A tryptophan on a β-strand, next to a helical face rich in alanine and glutamate, marks the binding site on this target, a type II toxin-antitoxin system RelE/ParE family toxin from Nitrospirota. Nothing here rests on a binding measurement: every structure and outcome is a prediction.

The target sequence is: MGWEVWLYQSVRGDSPIEAFLDDLPIKARAKCIAYLEALEEHGFELPRSFIAKLRGNIWELRPEWAGTEYRLFYVAMVGRRFVVLHAITKKSQKVKAKDIELAEARHNEILERWHHETTPPIRPRTE

The starting minibinder, 70 residues long, is: PESERDREFRELIDDFAEILLELDASSWRRARRVRSAPRDPGVYRFRLPPSIRSPVRRVFRRLRRALRRQ

A model of the two together, with the target as the first chain:
């Protein structure tokens, strides 16, 4: 068929992508949701004005409404799944590295949990 | 400048967004509650209800087929 769109969920069950969408003006939220559906239907076939590869495995989806730009950061994972890791309202170009780093950290968190990650280490500081 | 393909996709996106607004402002809240599968910790499925999703996805499919005839 096509791709599936999935959203990151923290270990506590928090849904930061949902929280982001809930805080948007209703028309901006509708636009972001429409982009997510287009991503599910078309995947990498979407025009490059709609998606862009950033670094590593991280991509951005580029919704826009009323002159305001939004970014939804995602990764393709096994089973034809796009996982949305982080979302922002684009306000400054100079902070983009921090947002990519957050998306990368969440991607690694998911990978560890998918491998039934071992209990976090509780060993003392060593050399 | 925006290509003809990009403009067609943007028009599709705008049509979809308008459909979402007309159907129900709270429809997003109902859609976001698709729980993740037990074997996929750390993620959950984003899915609009079928009553909303089906009409819009038919529009996407028709546009995609037309573009492929290029």

The binder lays three helices against the target and pairs a short strand with the target strand that carries Trp6. Each design mutates the parent sequence, meaning the best binder so far, and is compared with it.

What happens with F9Y/D40Y, in the first helix and a loop? Predicted binding stays about the same, and the parent sequence is kept. Tyr9 fits against target His42, Leu46, Pro47 and Phe50 as phenylalanine does, adding a hydrogen bond to His42. Tyr40 replaces a salt bridge to target Arg81 with a hydrogen bond and packing.

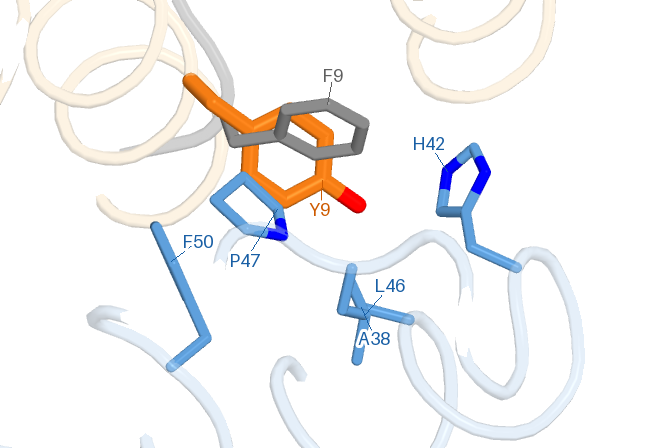
F9Y is shown with the old side chain gray, the new one orange, and target residues including His42, Leu46, Pro47 and Phe50 blue. Dashes in these pictures mark polar contacts in a single prediction; the description keeps to bonds found in a majority of the models.

How does R45Q/R61K, in the strand and third helix, fare? It is predicted to leave stability essentially unchanged and is not adopted. Gln45 still rests on target Trp6 but loses the salt bridges to Glu4 and Glu40, while Lys61 loses the one to target Glu41. These charge pairs seem to contribute little.

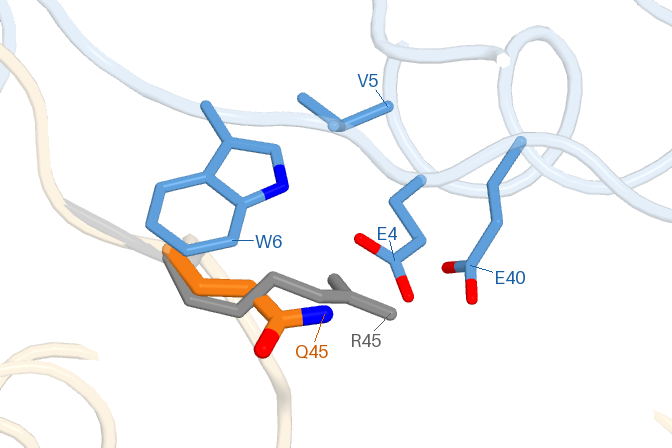
R45Q appears with target Glu4, Val5, Trp6 and Glu40.

What follows from replacing three aromatic residues with W28M/Y44Q/F46K? The design is predicted to bind worse. In the parent sequence, Trp28 lies against target Leu21, Arg29 and Ile33, while binder Tyr44 and Phe46 pair with the target strand and cover its Leu7. Lost nonpolar packing is a plausible cause, but the new complex cannot be modelled reliably.

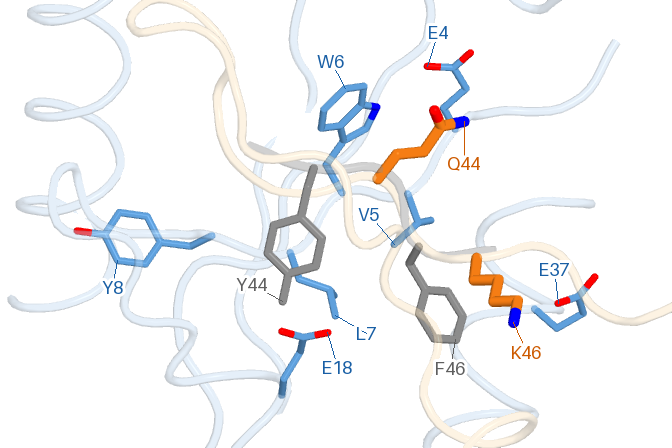
Y44Q/F46K is drawn along target residues Glu4 through Tyr8.

Does D14F/L48V, in the first helix and a loop, change anything? It is predicted to destabilize the complex. It removes the Asp14 salt bridge to target Lys31 and shortens Leu48, which touches target Ile33 and Glu37. Either loss could matter, and the new arrangement is uncertain.

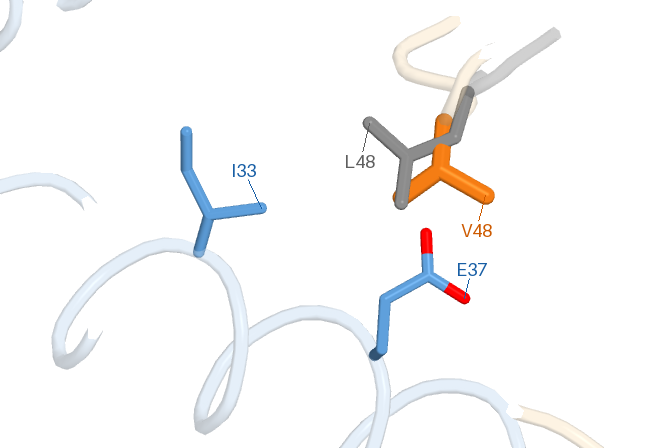
L48V is shown beside target Ile33 and Glu37.

What about F16N/L20I/R47L, again in the first helix and a loop? This design is predicted to bind better and becomes the parent sequence. Ile20 keeps leucine's contacts with target Ala30 and Ile33 and adds Ala34. Asn16 only grazes target Ala34, where phenylalanine also reaches Glu37, and position 47 makes no lasting contact either way. Binder Ile13 now reaches target Ala38, so the helix may sit more snugly on the alanines, though no single mutation can be credited.

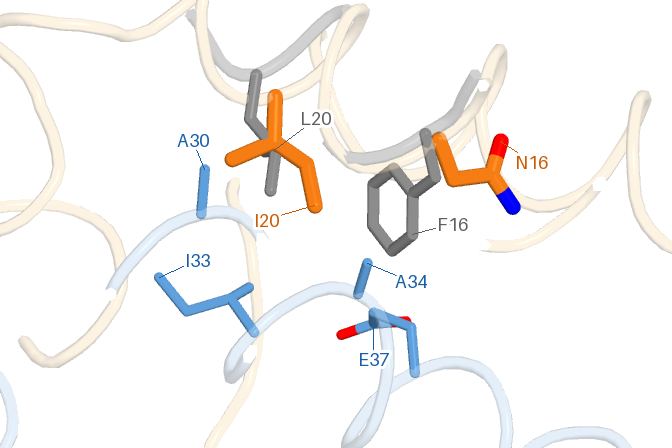
F16N/L20I appears with target Ala30, Ile33, Ala34 and Glu37.

How does the first helix take F9Q/I13W? Binding is predicted to be far worse. Glutamine removes the ring that meets target Leu46, Pro47 and Phe50, and tryptophan is much bulkier than the isoleucine lodged among target Ala34, Tyr35, Ala38 and Phe50. Lost packing and crowding are both possible, but no dependable structure emerges.

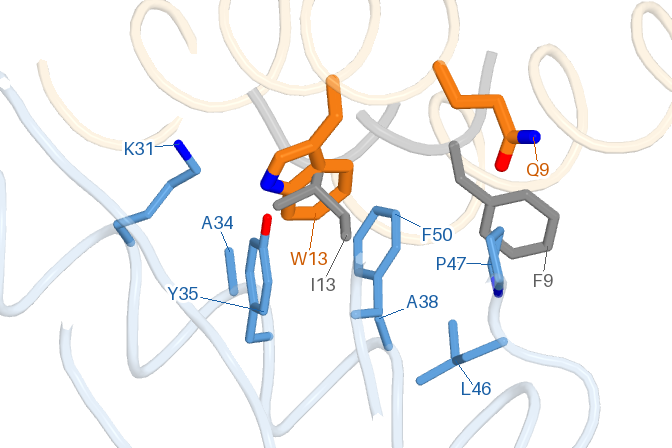
F9Q/I13W is shown with target Ala34, Tyr35, Leu46, Pro47 and Phe50.

And with glutamine at both positions, F9Q/I13Q? The pair is predicted to destabilize the complex greatly, again leaving the binder's placement unclear. Bulk is an unlikely explanation here. More probably, polar amides are poor replacements for hydrocarbon on this largely nonpolar patch.

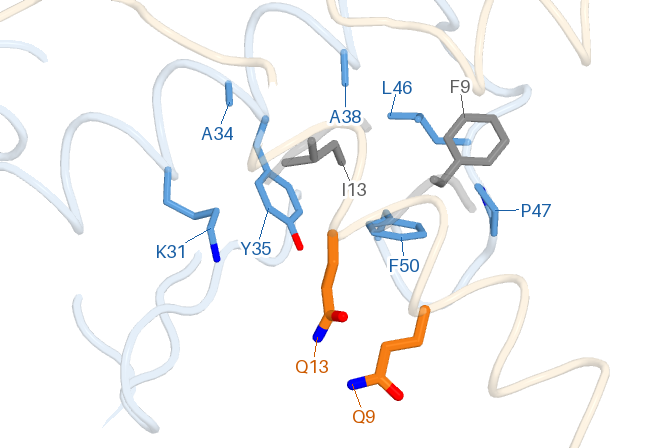
F9Q/I13Q is laid onto the parent sequence's pose, near target Tyr35, Leu46, Pro47 and Phe50.

What is the effect of exchanging two aspartates through D6E/D40S? It is predicted to stabilize the complex, and both mutations carry forward. In the first helix, Glu6 retains the contact with target Pro47 and the hydrogen bond to Ser49, but leaves Phe50. In the loop, Ser40 gives up the salt bridge to target Arg81, while neighboring binder Arg39 gains a hydrogen bond to target Gln9. The loop may settle more comfortably, but the contacts offer no clear explanation.

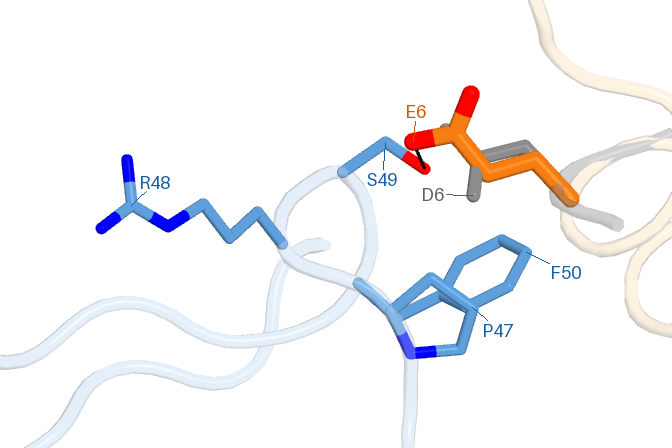
D6E appears beside target Pro47, Arg48, Ser49 and Phe50.

Where does I13Y/R45A, in the first helix and strand, lead? The design is predicted to bind much worse, with no trustworthy bound structure. Tyrosine may be too large for isoleucine's place by target Ala34 and Tyr35. Alanine cannot form Arg45's salt bridges, but neither can the glutamine tolerated earlier, so suspicion falls on Tyr13 or on reduced cover for target Trp6.

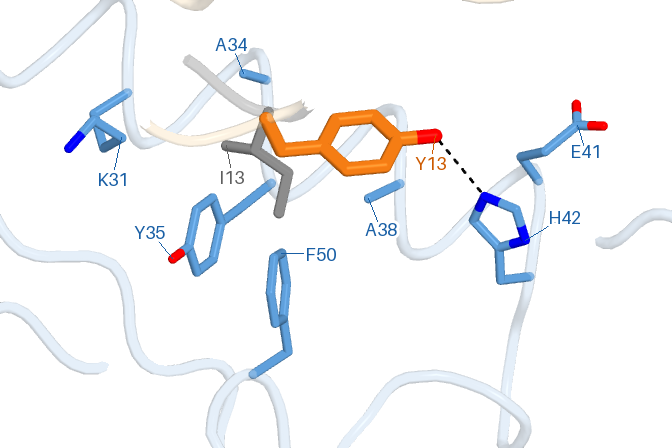
I13Y is drawn among target Lys31, Ala34, Tyr35, Ala38 and Phe50.

How does F9Y/I13F/F46Q compare? It is predicted to destabilize the complex severely, and its geometry is unresolved. Since Tyr9 is tolerated in an earlier design, the likelier causes are a ring at position 13 and the removal of Phe46 from target Val5, Leu7, Ile33 and Leu36.

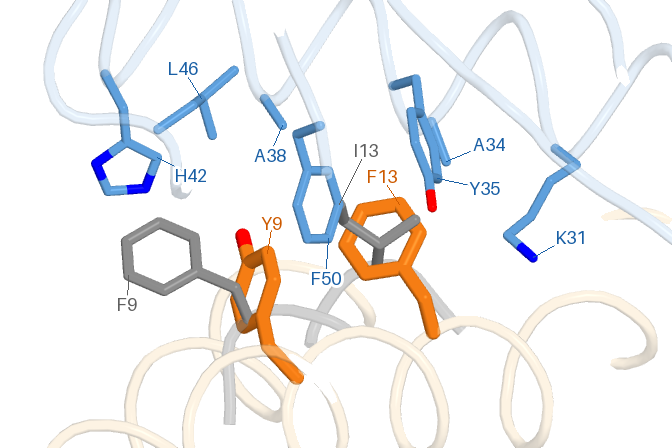
F9Y/I13F is shown with target Ala34, Tyr35, His42, Leu46 and Phe50.

What does A25W do in the second helix? This design is predicted to bind far better and takes over as the parent sequence. Alanine makes no lasting contact, whereas Trp25 lies against target Glu18, Leu21, Asp22, Arg29 and Ile33 and hydrogen-bonds to Asp22. An indole, with its broad nonpolar face and single donor, appears well suited to this mixed surface. Binder Trp28 cedes its contacts with target Leu21 and Arg29, and the binder's own Arg29 gains a salt bridge to target Glu18.

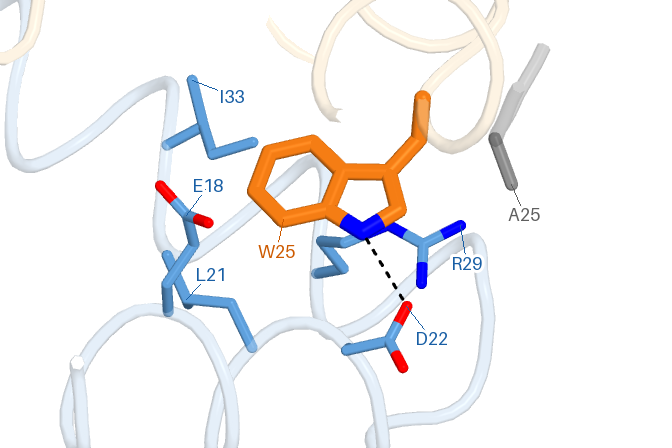
A25W appears among target Glu18, Leu21, Asp22, Arg29 and Ile33.

What comes of L21A/V43L/F60M, spread over two helices and the strand? Predicted binding is far worse. Ala21 loses most of leucine's contact with target Ile26, Lys27 and Ala30. Met60 touches only target Glu41, where phenylalanine also covers Glu37, Ala38 and His42. Leu43 keeps valine's partners, target Trp6, Val83 and Ile110. Thinner packing at both helices may add up, although a poorer fit at position 43 is also possible.

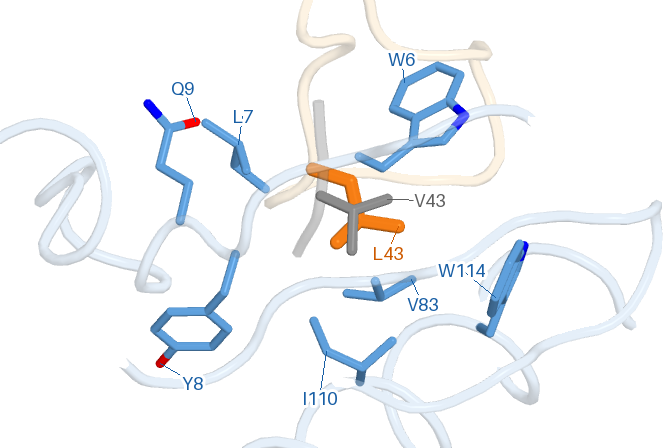
V43L is shown with target Trp6, Val83, Ile110 and Trp114.

What if the combination is P41G/V43L/F60M? It is predicted to destabilize the complex strongly. None of the three new residues stays in contact with the target. Loop residue Pro41 normally rests on target Arg113, Trp114 and Glu117, and a flexible glycine may loosen the approach to the binder's strand.

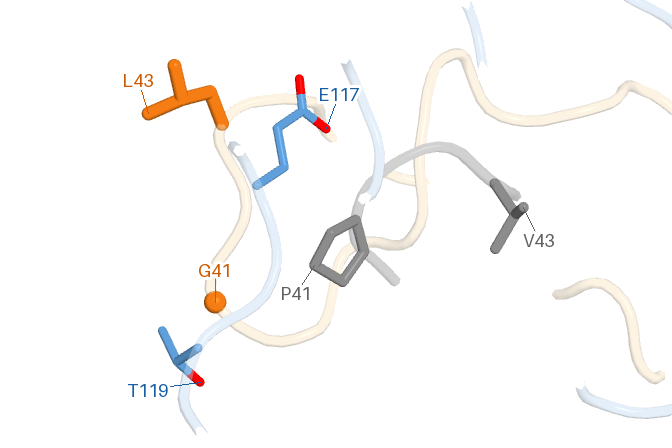
P41G/V43L is shown near target Glu117 and Thr119, with the old binder laid onto the new pose.

How does L12M/V43L/F46L turn out? The design is predicted to bind far worse. The binder shifts, and although Met12 in the first helix picks up target His42, Leu43 and Leu46 both disengage. The backbone hydrogen bond from position 46 to target Val5 goes too, suggesting that the strand region depends on shape as well as hydrophobicity.

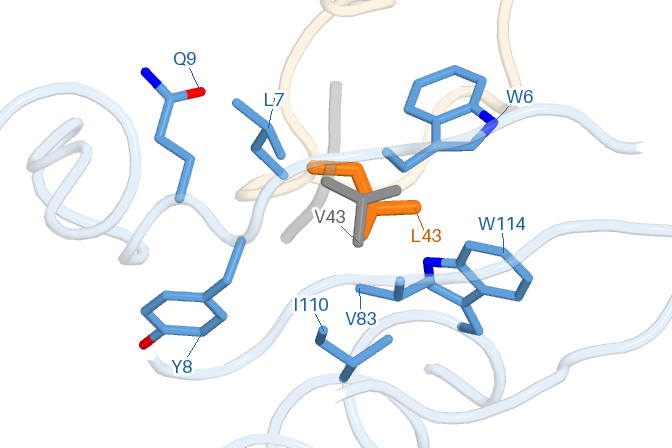
V43L appears with target Trp6 through Gln9, Val83 and Ile110.

What does F60M do alone, in the third helix? It is predicted to bind about as well as the parent sequence, which stays. Methionine keeps target Ala38 and Glu41 while losing Glu37 and His42. The earlier losses involving F60M therefore probably arise from its companion mutations or from their combination with it.

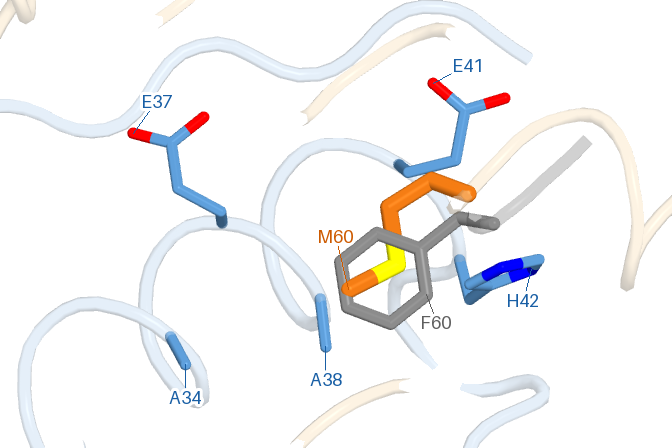
F60M is drawn beside target Glu37, Ala38, Glu41 and His42.

What results from L12M/N16I in the first helix? The pair is predicted to stabilize the complex and enters the parent sequence. Met12 reaches target His42, which leucine does not steadily touch, and Ile16 settles onto target Ala34, which asparagine only brushes. Binder Arg10 also gains a hydrogen bond to target Ser49 and a salt bridge to Glu64. Broader nonpolar cover may explain the gain, but the two contributions cannot be separated.

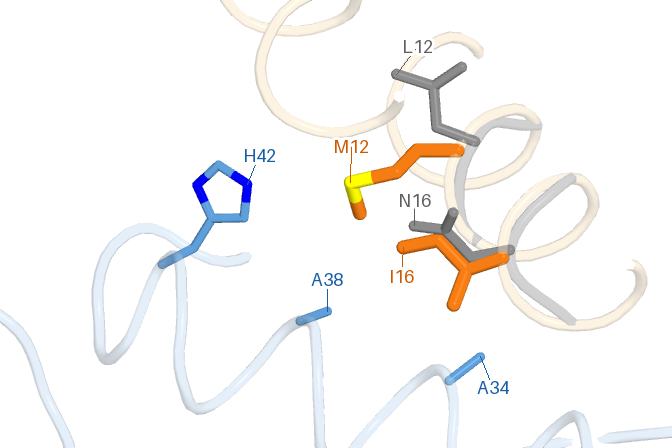
L12M/N16I is shown with target Ala34, Ala38 and His42.

How does this parent sequence respond to L21A/V43L/F46L? The resulting design is predicted to bind worse. Leu43 keeps valine's contacts and adds target Trp114, but Ala21 scarcely reaches target Ile26 and Ala30. Leu46 only skims target Val5 and Leu36 and lacks the backbone hydrogen bond. The two smaller side chains probably leave their sites underfilled.

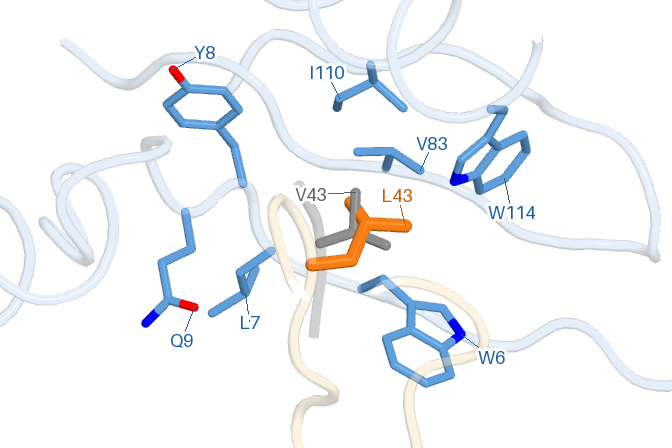
V43L is drawn among target Trp6, Val83, Ile110 and Trp114.

And A17F/R45F/F46Y, in the first helix and around the strand's end? It is predicted to destabilize the complex greatly. Phe45 leaves arginine's partners and takes over the backbone bond to target Val5 and the packing on Leu7 and Leu36, leaving binder Tyr46 with little contact. This suggests a slipped strand register. Phe17 adds target Lys27 and Trp65 to alanine's contacts, but its bulk may also disturb the helix.

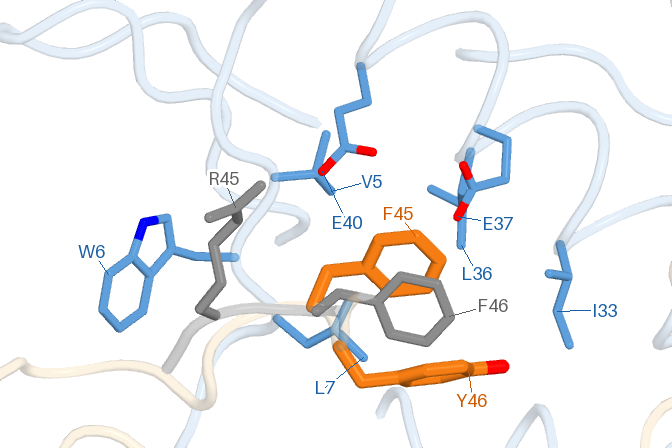
R45F/F46Y appears with target Val5, Trp6, Leu7, Ile33 and Leu36.

The best design overall carries D6E/L12M/F16I/L20I/A25W/D40S/R47L. Its interface is modelled with confidence, and it is predicted to bind far better than the starting binder.

Its sequence is: PESEREREFREMIDDIAEIILELDWSSWRRARRVRSAPRSPGVYRFLLPPSIRSPVRRVFRRLRRALRRQ

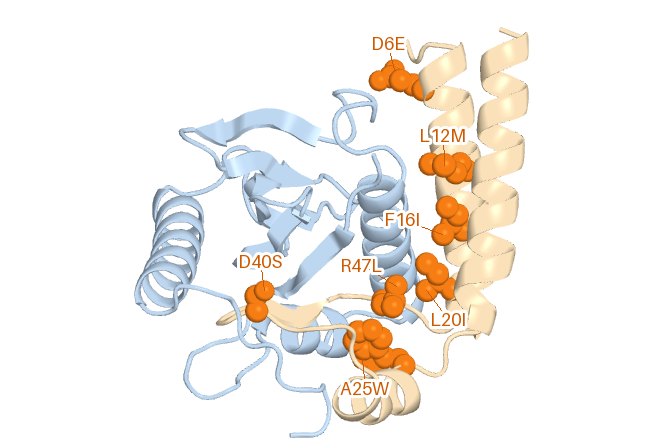
The whole final complex is shown with the target pale blue, the binder pale orange, and side chains that differ from the start as orange spheres.

For this target, the predictions most clearly favor tryptophan at binder position 25, covering target Leu21, Arg29 and Ile33 and hydrogen-bonding to Asp22. Along the first helix, they favor an aromatic ring at 9, isoleucine at 13, and medium-sized nonpolar side chains at 12, 16, 20 and 21 facing the target from Ile26 to His42. Around the binder's strand, they favor keeping Pro41, Val43, Tyr44 and Phe46, which combine backbone hydrogen bonds with close packing. Apart from Trp25, these preferences are inferred from mutations made in groups.

The predictions tolerate methionine at 60 on its own and the loss of salt bridges from binder positions 40, 45 and 61. They disfavor designs that put aromatic rings at 13, place glutamine on the nonpolar patch at 9 and 13, trim binder Leu21 to alanine, or replace binder Val43 or Phe46, even with leucine.